# Reading an antibody interface on a LexA family protein

A proline in a loop of the target, a LexA family protein from Negativicutes, sits where the two chains of an antibody Fv meet, touched by both. Around it lie hydrophobic side chains, charged groups and accessible backbone. All structures here are predicted, and every effect on binding is a judgment computed from a model's view of the interface, not a measurement.

Target sequence: MRIERRMVPIIGQFAAGKPILADEHIEACLPCEAGVHADFGLIVIGDSMIGADIHDGDVVFIRSQPIVDNGQIAAVRIDDDATLKRFYKNPDGCTLVSMNPKCPPMVFNSGNCDSIQIIGLAVAKYSLIKQ

Starting Fv: VH: EVQLVESGGGLVQPGKSLKLSCEASGFKVSTAWMHWVRQAPGRGLESVAYIDNFIGLKKYADAVKGRFTVSRDNAKNLLFLQMNILKSEDTAMYYCARTSFAPEYWGQGTMVTVSS VL: DIQMTQSPSSLPASLGDRVTINCQASQDISSHLNWYQQKPGKAPKLLIYYADDLVDGVPSRFSGSGSGRDSSFTISSLESEDIGSYYCQQLRDPPFTFGPGTKLEIK

Predicted structure:
């Protein structure tokens, strides 16, 4: 059986904690591993996810989906900001956790949880060795 | 306050085209998962199409693939559904919805009737 | 596409009854499932999201449960305003399909 690699578009720099207004500007296309469904990739800026071994300059592949399971790493939109967080659904809201001890978790309750929109699930990454 | 208002429905002959609009207020359509859902008279709900909140990825139900196109105009904050080669089974109330894990917002719908 | 089924398709019940509606998916959907109530001539209203989370303002007599392929929706004590049609929807893989619906009627 033949399984084709999909070339996955890499959307500009993804700045943790900064607004990313999605433009149709594709920086590059990279192949994604067979058996991994990804719709686009993001270039990580900053260190908010170093505890998950995701570093500045990494490419993180995202599967577009509106819902993730508890504990998964998601690309999330908070108002006009987009960032990578570990997502937890609480009984009275949700909690977004950066994987960096210097970044406290963001706790949302039922009164402000609707300001959060899930962009998709992080499914893979590439780390390039910089010389 | 979030509101969604559909328009553009009406009576149309089979094989013709129709374009539905959904005007959003209280949020930017570019930042949200936007859906078209339809309901034939006396029938259940059916997903038709959606467009994602980031790269503009579009997905369609099998029954409408190749005939319908979802799109948005971010400057005017509008969502569209272009319906081509209409069939009698496309007769339905068409709803525009913003959805996520929660909460959801729905319009009141616009009726499309495909009949000779 | 993920196929969704619901049982029963029609449910006559008496006021005060405990009502249960079941929803089954053709493949694992985790807890990515919503429940909607629809009154005639109105848009659907979301009651339950994430399989078991109650939307703010929805009465506590409504509840949901389940994960994987099987989910259920319960009204603990039926009230007259609960008449309507009820739908499940999976949000795991597009297209995000609905169940065929359950029409709840008071005897």
């Amino acid at each position: 059986m033949r399984i084709e690699r999909r070339m996955v578009p890499i959307i500009g720099q993804f700045a943790a904690g900064k607004p990313i207004l999605a433009d149709e500007h594709i920086e590059a296309c990279l192949p994604c591993e067979a058996g991994v469904h990804a719709d686009f990739g993001l270039i990580v800026i900053g260190d908010s996810m170093i505890g998950a071994d995701i570093h500045d300059g990494d490419v993180v592949f995202i599967r577009s989906q509106p819902i993730v399971d508890n504990g998964q790493i998601a690309a999330v939109r908070i108002d006009d900001d987009a960032t990578l967080k570990r997502f937890y659904k609480n009984p009275d809201g949700c909690t977004l956790v950066s994987m960096n001890p210097k970044c406290p978790p963001m706790v949302f309750n039922s009164g402000n949880c609707d300001s959060i929109q899930i962009i998709g699930l992080a499914v893979a990454k590439y780390s390039l060795i910089k010389q | 306050e979030v509101q969604l208002v559909e328009s553009g429905g009406g009576l149309v002959q089979p094989g013709k085209s129709l374009k539905l609009s959904c005007e959003a207020s209280g949020f930017k359509v570019s930042t949200a998962w936007m859906h078209w859902v339809r309901q034939a008279p006396g029938r259940g709900l059916e997903s038709v199409a959606y467009i994602d909140n980031f790269i503009g990825l579009k997905k369609y139900a099998d029954a409408v693939k190749g005939r319908f196109t979802v799109s948005r105009d971010n400057a005017k904050n509008l969502l569209f559904l272009q319906m081509n080669i209409l069939k009698s089974e496309d007769t339905a109330m068409y709803y525009c919805a913003r959805t996520s894990f929660a909460p959801e917002y729905w319009g009141q719908g616009t009726m499309v009737t495909v009949s000779s | 596409d993920i196929q969704m089924t619901q049982s029963p398709s029609s449910l006559p019940a008496s006021l005060g009854d405990r009502v249960t509606i079941n929803c089954q998916a053709s493949q694992d959907i985790s807890s990515h499932l919503n429940w909607y109530q629809q009154k005639p001539g109105k848009a659907p209203k979301l009651l339950i999201y994430y399989a078991d989370d109650l939307v703010d303002g929805v009465p506590s007599r409504f509840s949901g449960s389940g994960s994987g392929r099987d989910s259920s929706f319960t009204i603990s004590s039926l009230e007259s305003e609960d008449i309507g049609s009820y739908y499940c929807q999976q949000l795991r893989d597009p297209p995000f399909t609905f169940g065929p619906g359950t029409k709840l009627e008071i005897k």

The prefixes H: and L: mark the antibody's heavy and light chains, each numbered sequentially. Residues without a prefix belong to the target. Each trial makes its substitutions in the incumbent, the best design so far, and is compared with it.

Trial 1. H:F54L scores below the starting design. In CDR-H2, H:Phe54 lies against a hydrophobic cluster of Ile20, Phe40, Leu42 and Ile119. Leucine keeps Phe40 and Ile119 but loses the other two. It is also nonpolar, so the likely shortfall is size and shape: a broad ring covers more of this surface. Phenylalanine stays.

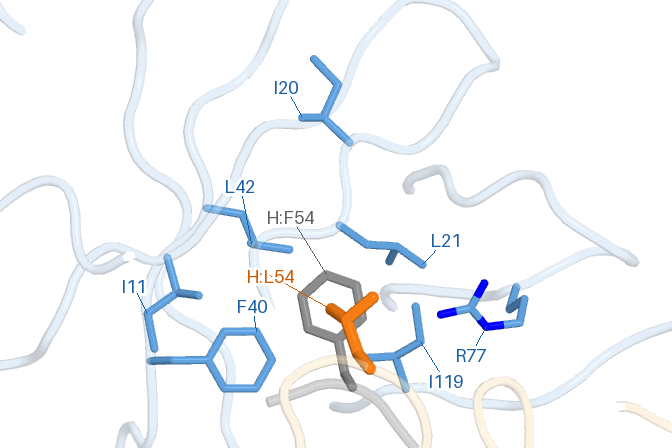
H:F54L near Ile20, Phe40, Leu42 and Ile119, with the old side chain gray, the new one orange and target residues blue. Dashes in these pictures mark polar contacts in a single prediction; the description keeps to bonds found in a majority of the models.

Trial 2. L:Y50W leaves predicted binding about the same. L:Tyr50, in CDR-L2, rests on Ile67 and Lys89 and hydrogen-bonds to the backbone of Val68 and Asn70. Tryptophan gives up those bonds but extends its packing to Phe87. The two effects may cancel, and the incumbent stands.

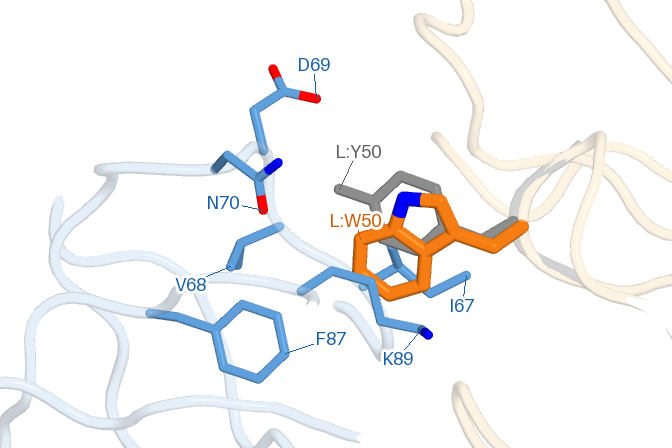
L:Y50W with Ile67, Val68, Asn70, Phe87 and Lys89.

Trial 3. H:T31V/H:F54E/L:Y49K is predicted to bind worse and is dropped. H:Val31 touches Arg77 as threonine did, and framework position L:49 makes no lasting contact either way. H:Glu54 gains a salt bridge to Arg77 and a hydrogen bond to the Ile20 backbone, but leaves Phe40 and Leu42, while neighboring H:Asn53 loses its hold on Arg77 and Ile119. Placing a charge at a hydrophobic cluster is a plausible cost, consistent with trial 1, though three simultaneous substitutions leave the cause open.

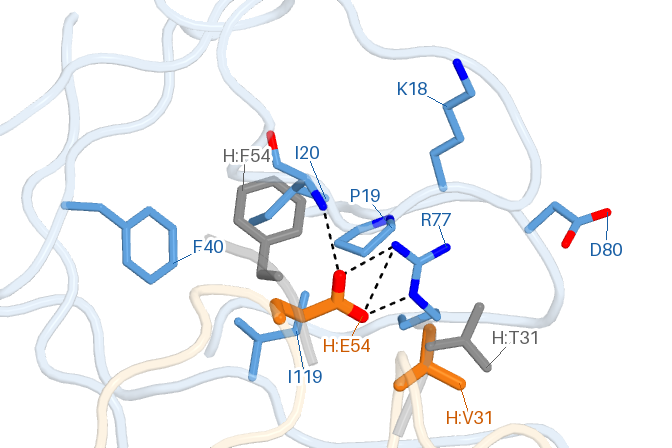
H:F54E and H:T31V with Ile20, Phe40, Arg77 and Ile119.

Trial 4. H:W33F is expected to help. In CDR-H1, tryptophan lies along Ser64, Gln65 and Pro66 and hydrogen-bonds to the Ile118 backbone. Phenylalanine retains only Gln65 and Pro66, while H:Thr99 now also meets Pro66. The smaller ring may let the heavy chain settle around the proline, although the contacts alone do not clearly explain the gain. This design becomes the incumbent.

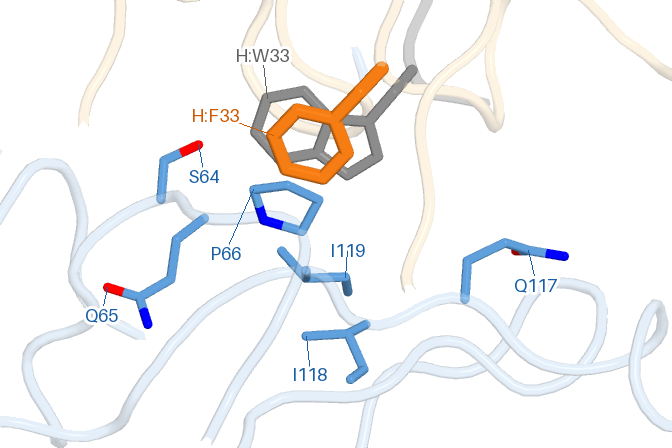
H:W33F with Ser64, Gln65, Pro66 and Ile118.

Trial 5. H:S30A/H:S100L/L:F96I is less likely to bind, by the model. The backbone hydrogen bond from H:30 to Arg77 disappears, and H:Leu100 only grazes the target, as serine did. In CDR-L3, L:Phe96 sits against Pro66, which isoleucine scarcely reaches. Aromatic faces pair well with proline rings, so that loss may matter, but it is not tested alone. None of the three is kept.

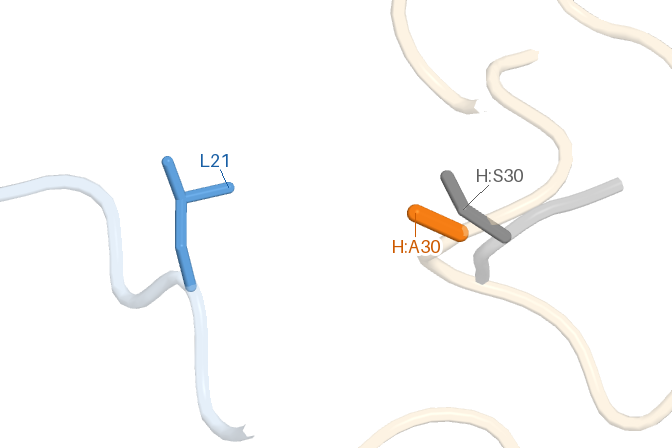
H:S30A with Leu21.

Trial 6. H:L57I scores below the incumbent. Isoleucine preserves this CDR-H2 position's contact with Asp39 and adds Ser64, and H:Lys59 gains a salt bridge to Asp39. Farther away, however, H:Thr99 leaves Pro66 and H:Phe101 leaves Ile116 and Ile118. Branching closer to the backbone may shift how the Fv sits, trading central packing for peripheral contacts. Leucine stays.

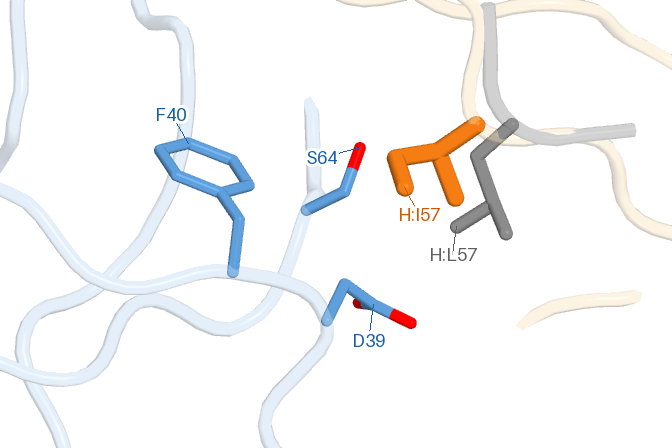
H:L57I with Asp39, Phe40 and Ser64.

Trial 7. With H:F101W, the design is predicted to bind better. At this CDR-H3 position, phenylalanine occupies a pocket lined by Phe87, Cys94, Ile116 and Ile118. Tryptophan reaches farther, to Lys89, Gly93 and Cys113, and exchanges packing on Ile116 for a hydrogen bond to its backbone. The main-chain bond to Pro66 survives. An indole offers both a wide nonpolar face and an NH donor, which probably suits this pocket well enough to outweigh a lost salt bridge between L:Arg92 and Asp69. The substitution is carried forward.

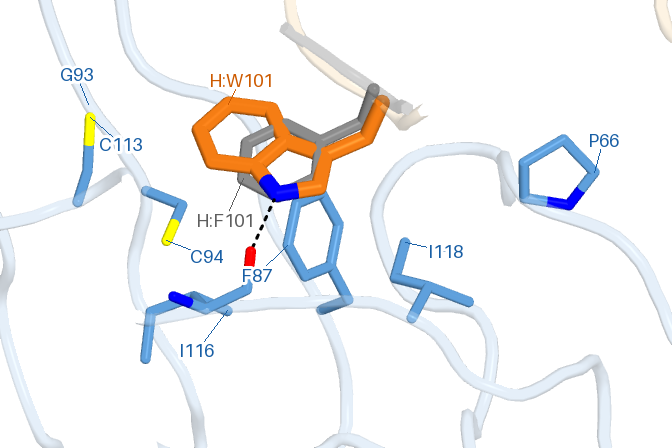
H:F101W with Pro66, Phe87, Gly93, Cys94, Cys113, Ile116 and Ile118.

Trial 8. H:N53G/H:S100N/L:S30M is expected to hurt. H:Asn53 ties CDR-H2 to Arg77 and the Ile118 backbone through hydrogen bonds and touches Ile119. Glycine loses all of this and may loosen the loop. In CDR-L1, methionine replaces serine's hydrogen bond to Asp69 with simple packing, a poor match for a carboxylate. H:Asn100 stays marginal. Either polar loss could contribute, and the incumbent is retained.

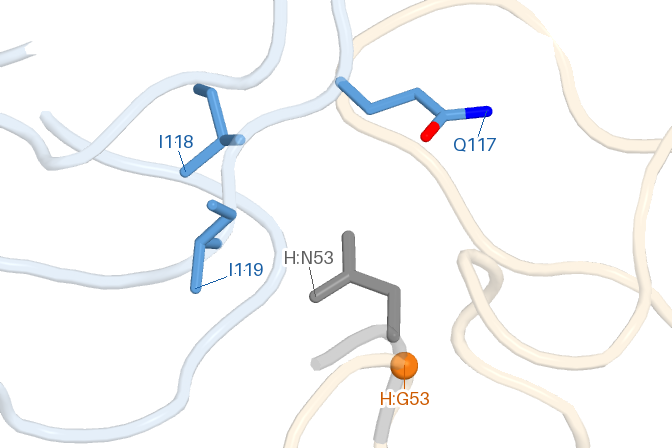
H:N53G with Gln117, Ile118 and Ile119.

Trial 9. H:D52E scores level with the incumbent and is not adopted. Both acids merely brush Ser64, so the longer side chain finds nothing new. A salt bridge appears elsewhere, between H:Arg98 and Asp114, without a net benefit.

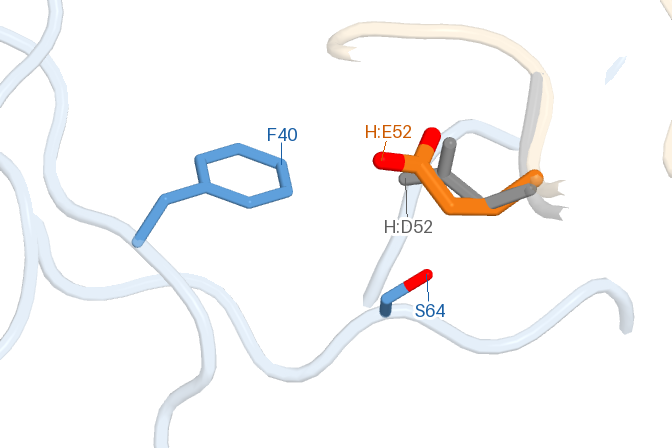
H:D52E with Phe40 and Ser64.

Trial 10. H:S30K makes no appreciable difference to predicted binding. Serine is by now hardly in contact with Arg77, whereas lysine forms a salt bridge to Asp80. The H:Arg98 bridge to Asp114 also reappears. Ion pairs at an interface's edge often earn little because water solvates the separated charges well, which may be the case here. Serine stays.

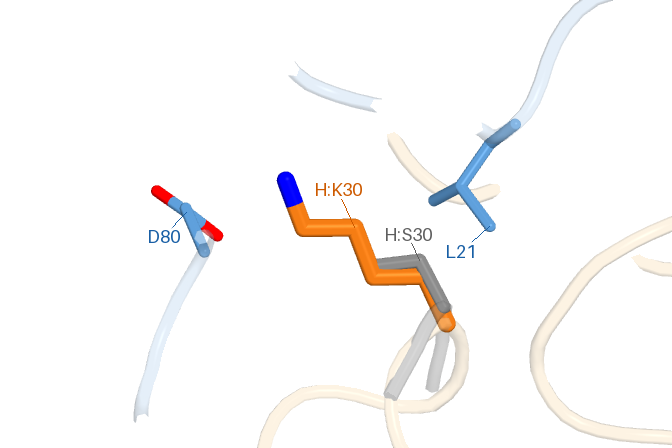
H:S30K with Leu21 and Asp80.

Trial 11. H:W101L is predicted to bind worse. Leucine touches only Phe87 and Ile118, losing the rest of the pocket and the hydrogen bonds to Pro66 and Ile116. The return of the L:Arg92 salt bridge does not compensate. Together with trial 7, this suggests that the pocket rewards a large aromatic side chain, and tryptophan remains.

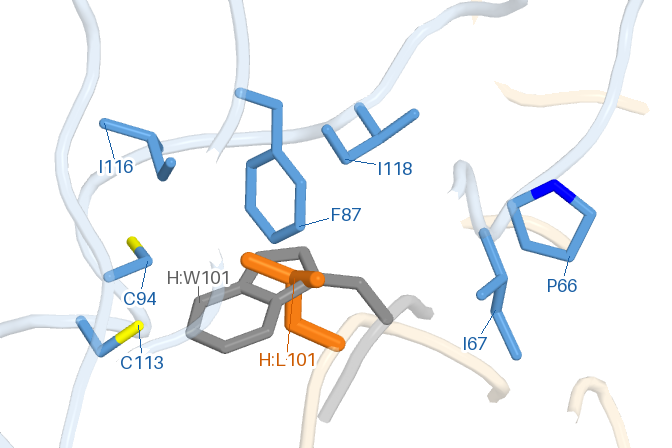
H:W101L with Pro66, Phe87, Cys94, Cys113, Ile116 and Ile118.

Trial 12. By the model, H:Y50L/H:D52E/H:S100P is less likely to bind. Positions H:50 and H:100 lose their faint contacts, while H:Glu52, neutral alone in trial 9, hydrogen-bonds to Ser64. More telling, H:Trp101 loses both hydrogen bonds and H:Thr99 leaves Pro66. Proline restricts backbone geometry and may distort CDR-H3 between these two residues, though H:Y50L could also be responsible. The set is discarded.

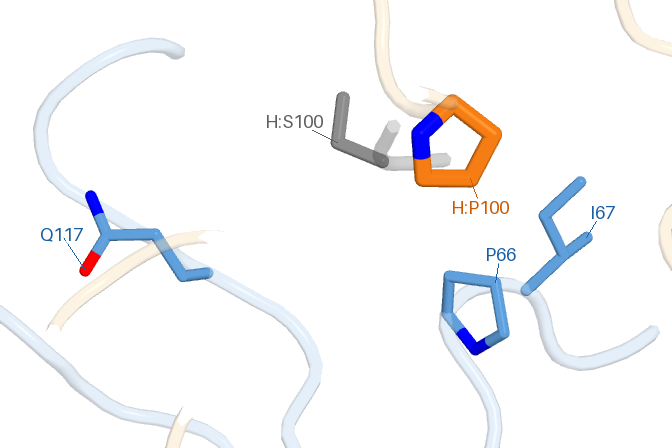
H:S100P with Pro66, Ile67 and Gln117.

Trial 13. H:A32F/L:D53S/L:F96Y scores above the incumbent. In CDR-H1, H:Phe32 reaches Gln117, where alanine had no stable contact. In CDR-L2, L:Ser53 replaces aspartate's salt bridge to Lys89 with hydrogen bonds to Lys89 and the Pro91 backbone. L:Tyr96 keeps an aromatic ring on Pro66. Elsewhere, H:Trp101 regains packing on Ile116 and H:Arg98 pairs with Asp114. Added surface and a new backbone bond may both help, but no single substitution can take the credit. All three are carried forward.

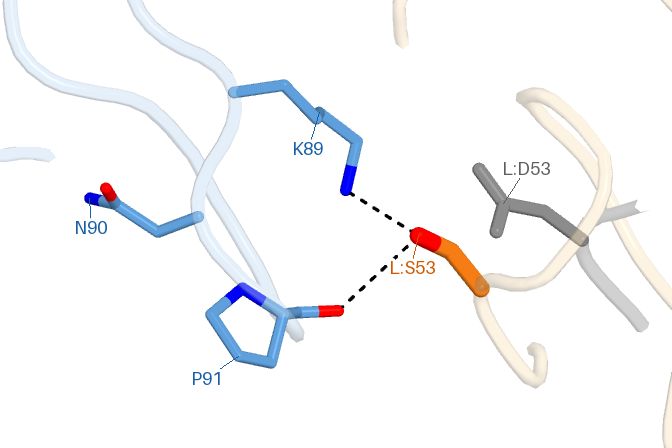
L:D53S with Lys89, Asn90 and Pro91.

Trial 14. L:V55A is predicted to bind about as well as the incumbent. Neither side chain engages the target at this CDR-L2 position. Neighboring L:Asp56 loses a hydrogen bond to Ser110 at no evident cost. Valine is retained.

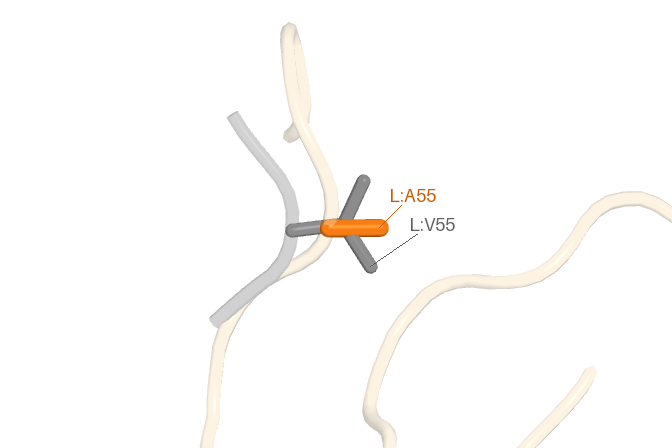
L:V55A, with no target residue close enough to be drawn.

Trial 15. L:Y50F is expected neither to help nor to hurt, so tyrosine stays. Removing the hydroxyl eliminates the hydrogen bond to the Val68 backbone, while the ring still lies on Ile67, Phe87 and Lys89. As in trial 2, aromatic packing seems sufficient here without that bond.

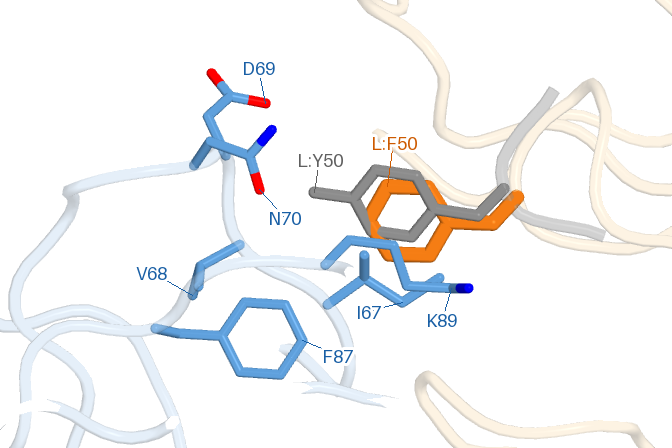
L:Y50F with Ile67, Val68, Phe87 and Lys89.

The best design overall comes from trial 13 and carries H:A32F/H:W33F/H:F101W/L:D53S/L:F96Y. It scores far above the start, and its interface is predicted with confidence.

Final Fv: VH: EVQLVESGGGLVQPGKSLKLSCEASGFKVSTFFMHWVRQAPGRGLESVAYIDNFIGLKKYADAVKGRFTVSRDNAKNLLFLQMNILKSEDTAMYYCARTSWAPEYWGQGTMVTVSS VL: DIQMTQSPSSLPASLGDRVTINCQASQDISSHLNWYQQKPGKAPKLLIYYADSLVDGVPSRFSGSGSGRDSSFTISSLESEDIGSYYCQQLRDPPYTFGPGTKLEIK

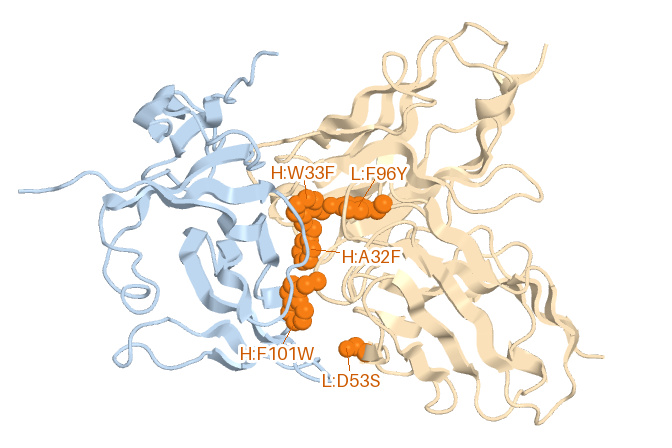
The final complex, with the target pale blue, the binder pale orange and side chains that differ from the start as orange spheres.

For this target, the predictions favor aromatic rings matched in size to their sites. The clearest preferences are tryptophan at H:101, filling the pocket around Phe87, Cys94 and Ile118 while bonding to target backbone, and phenylalanine at H:54, covering Ile20, Phe40, Leu42 and Ile119. Beside Pro66, phenylalanine is preferred to tryptophan at H:33. At L:50, tyrosine, phenylalanine and tryptophan serve about equally.

Support is less direct for an aromatic at L:96, for phenylalanine at H:32 and serine at L:53, and for keeping the hydrogen bonds of H:Asn53 and L:Ser30, since these positions change only in combination.

The predictions argue against shrinking H:54 or H:101 to leucine and against isoleucine at H:57. More tentatively, they discourage a charge at H:54 and proline at H:100. Extra salt bridges at the rim bring no predicted gain on their own, and they do not appear to repay lost packing in the hydrophobic sites.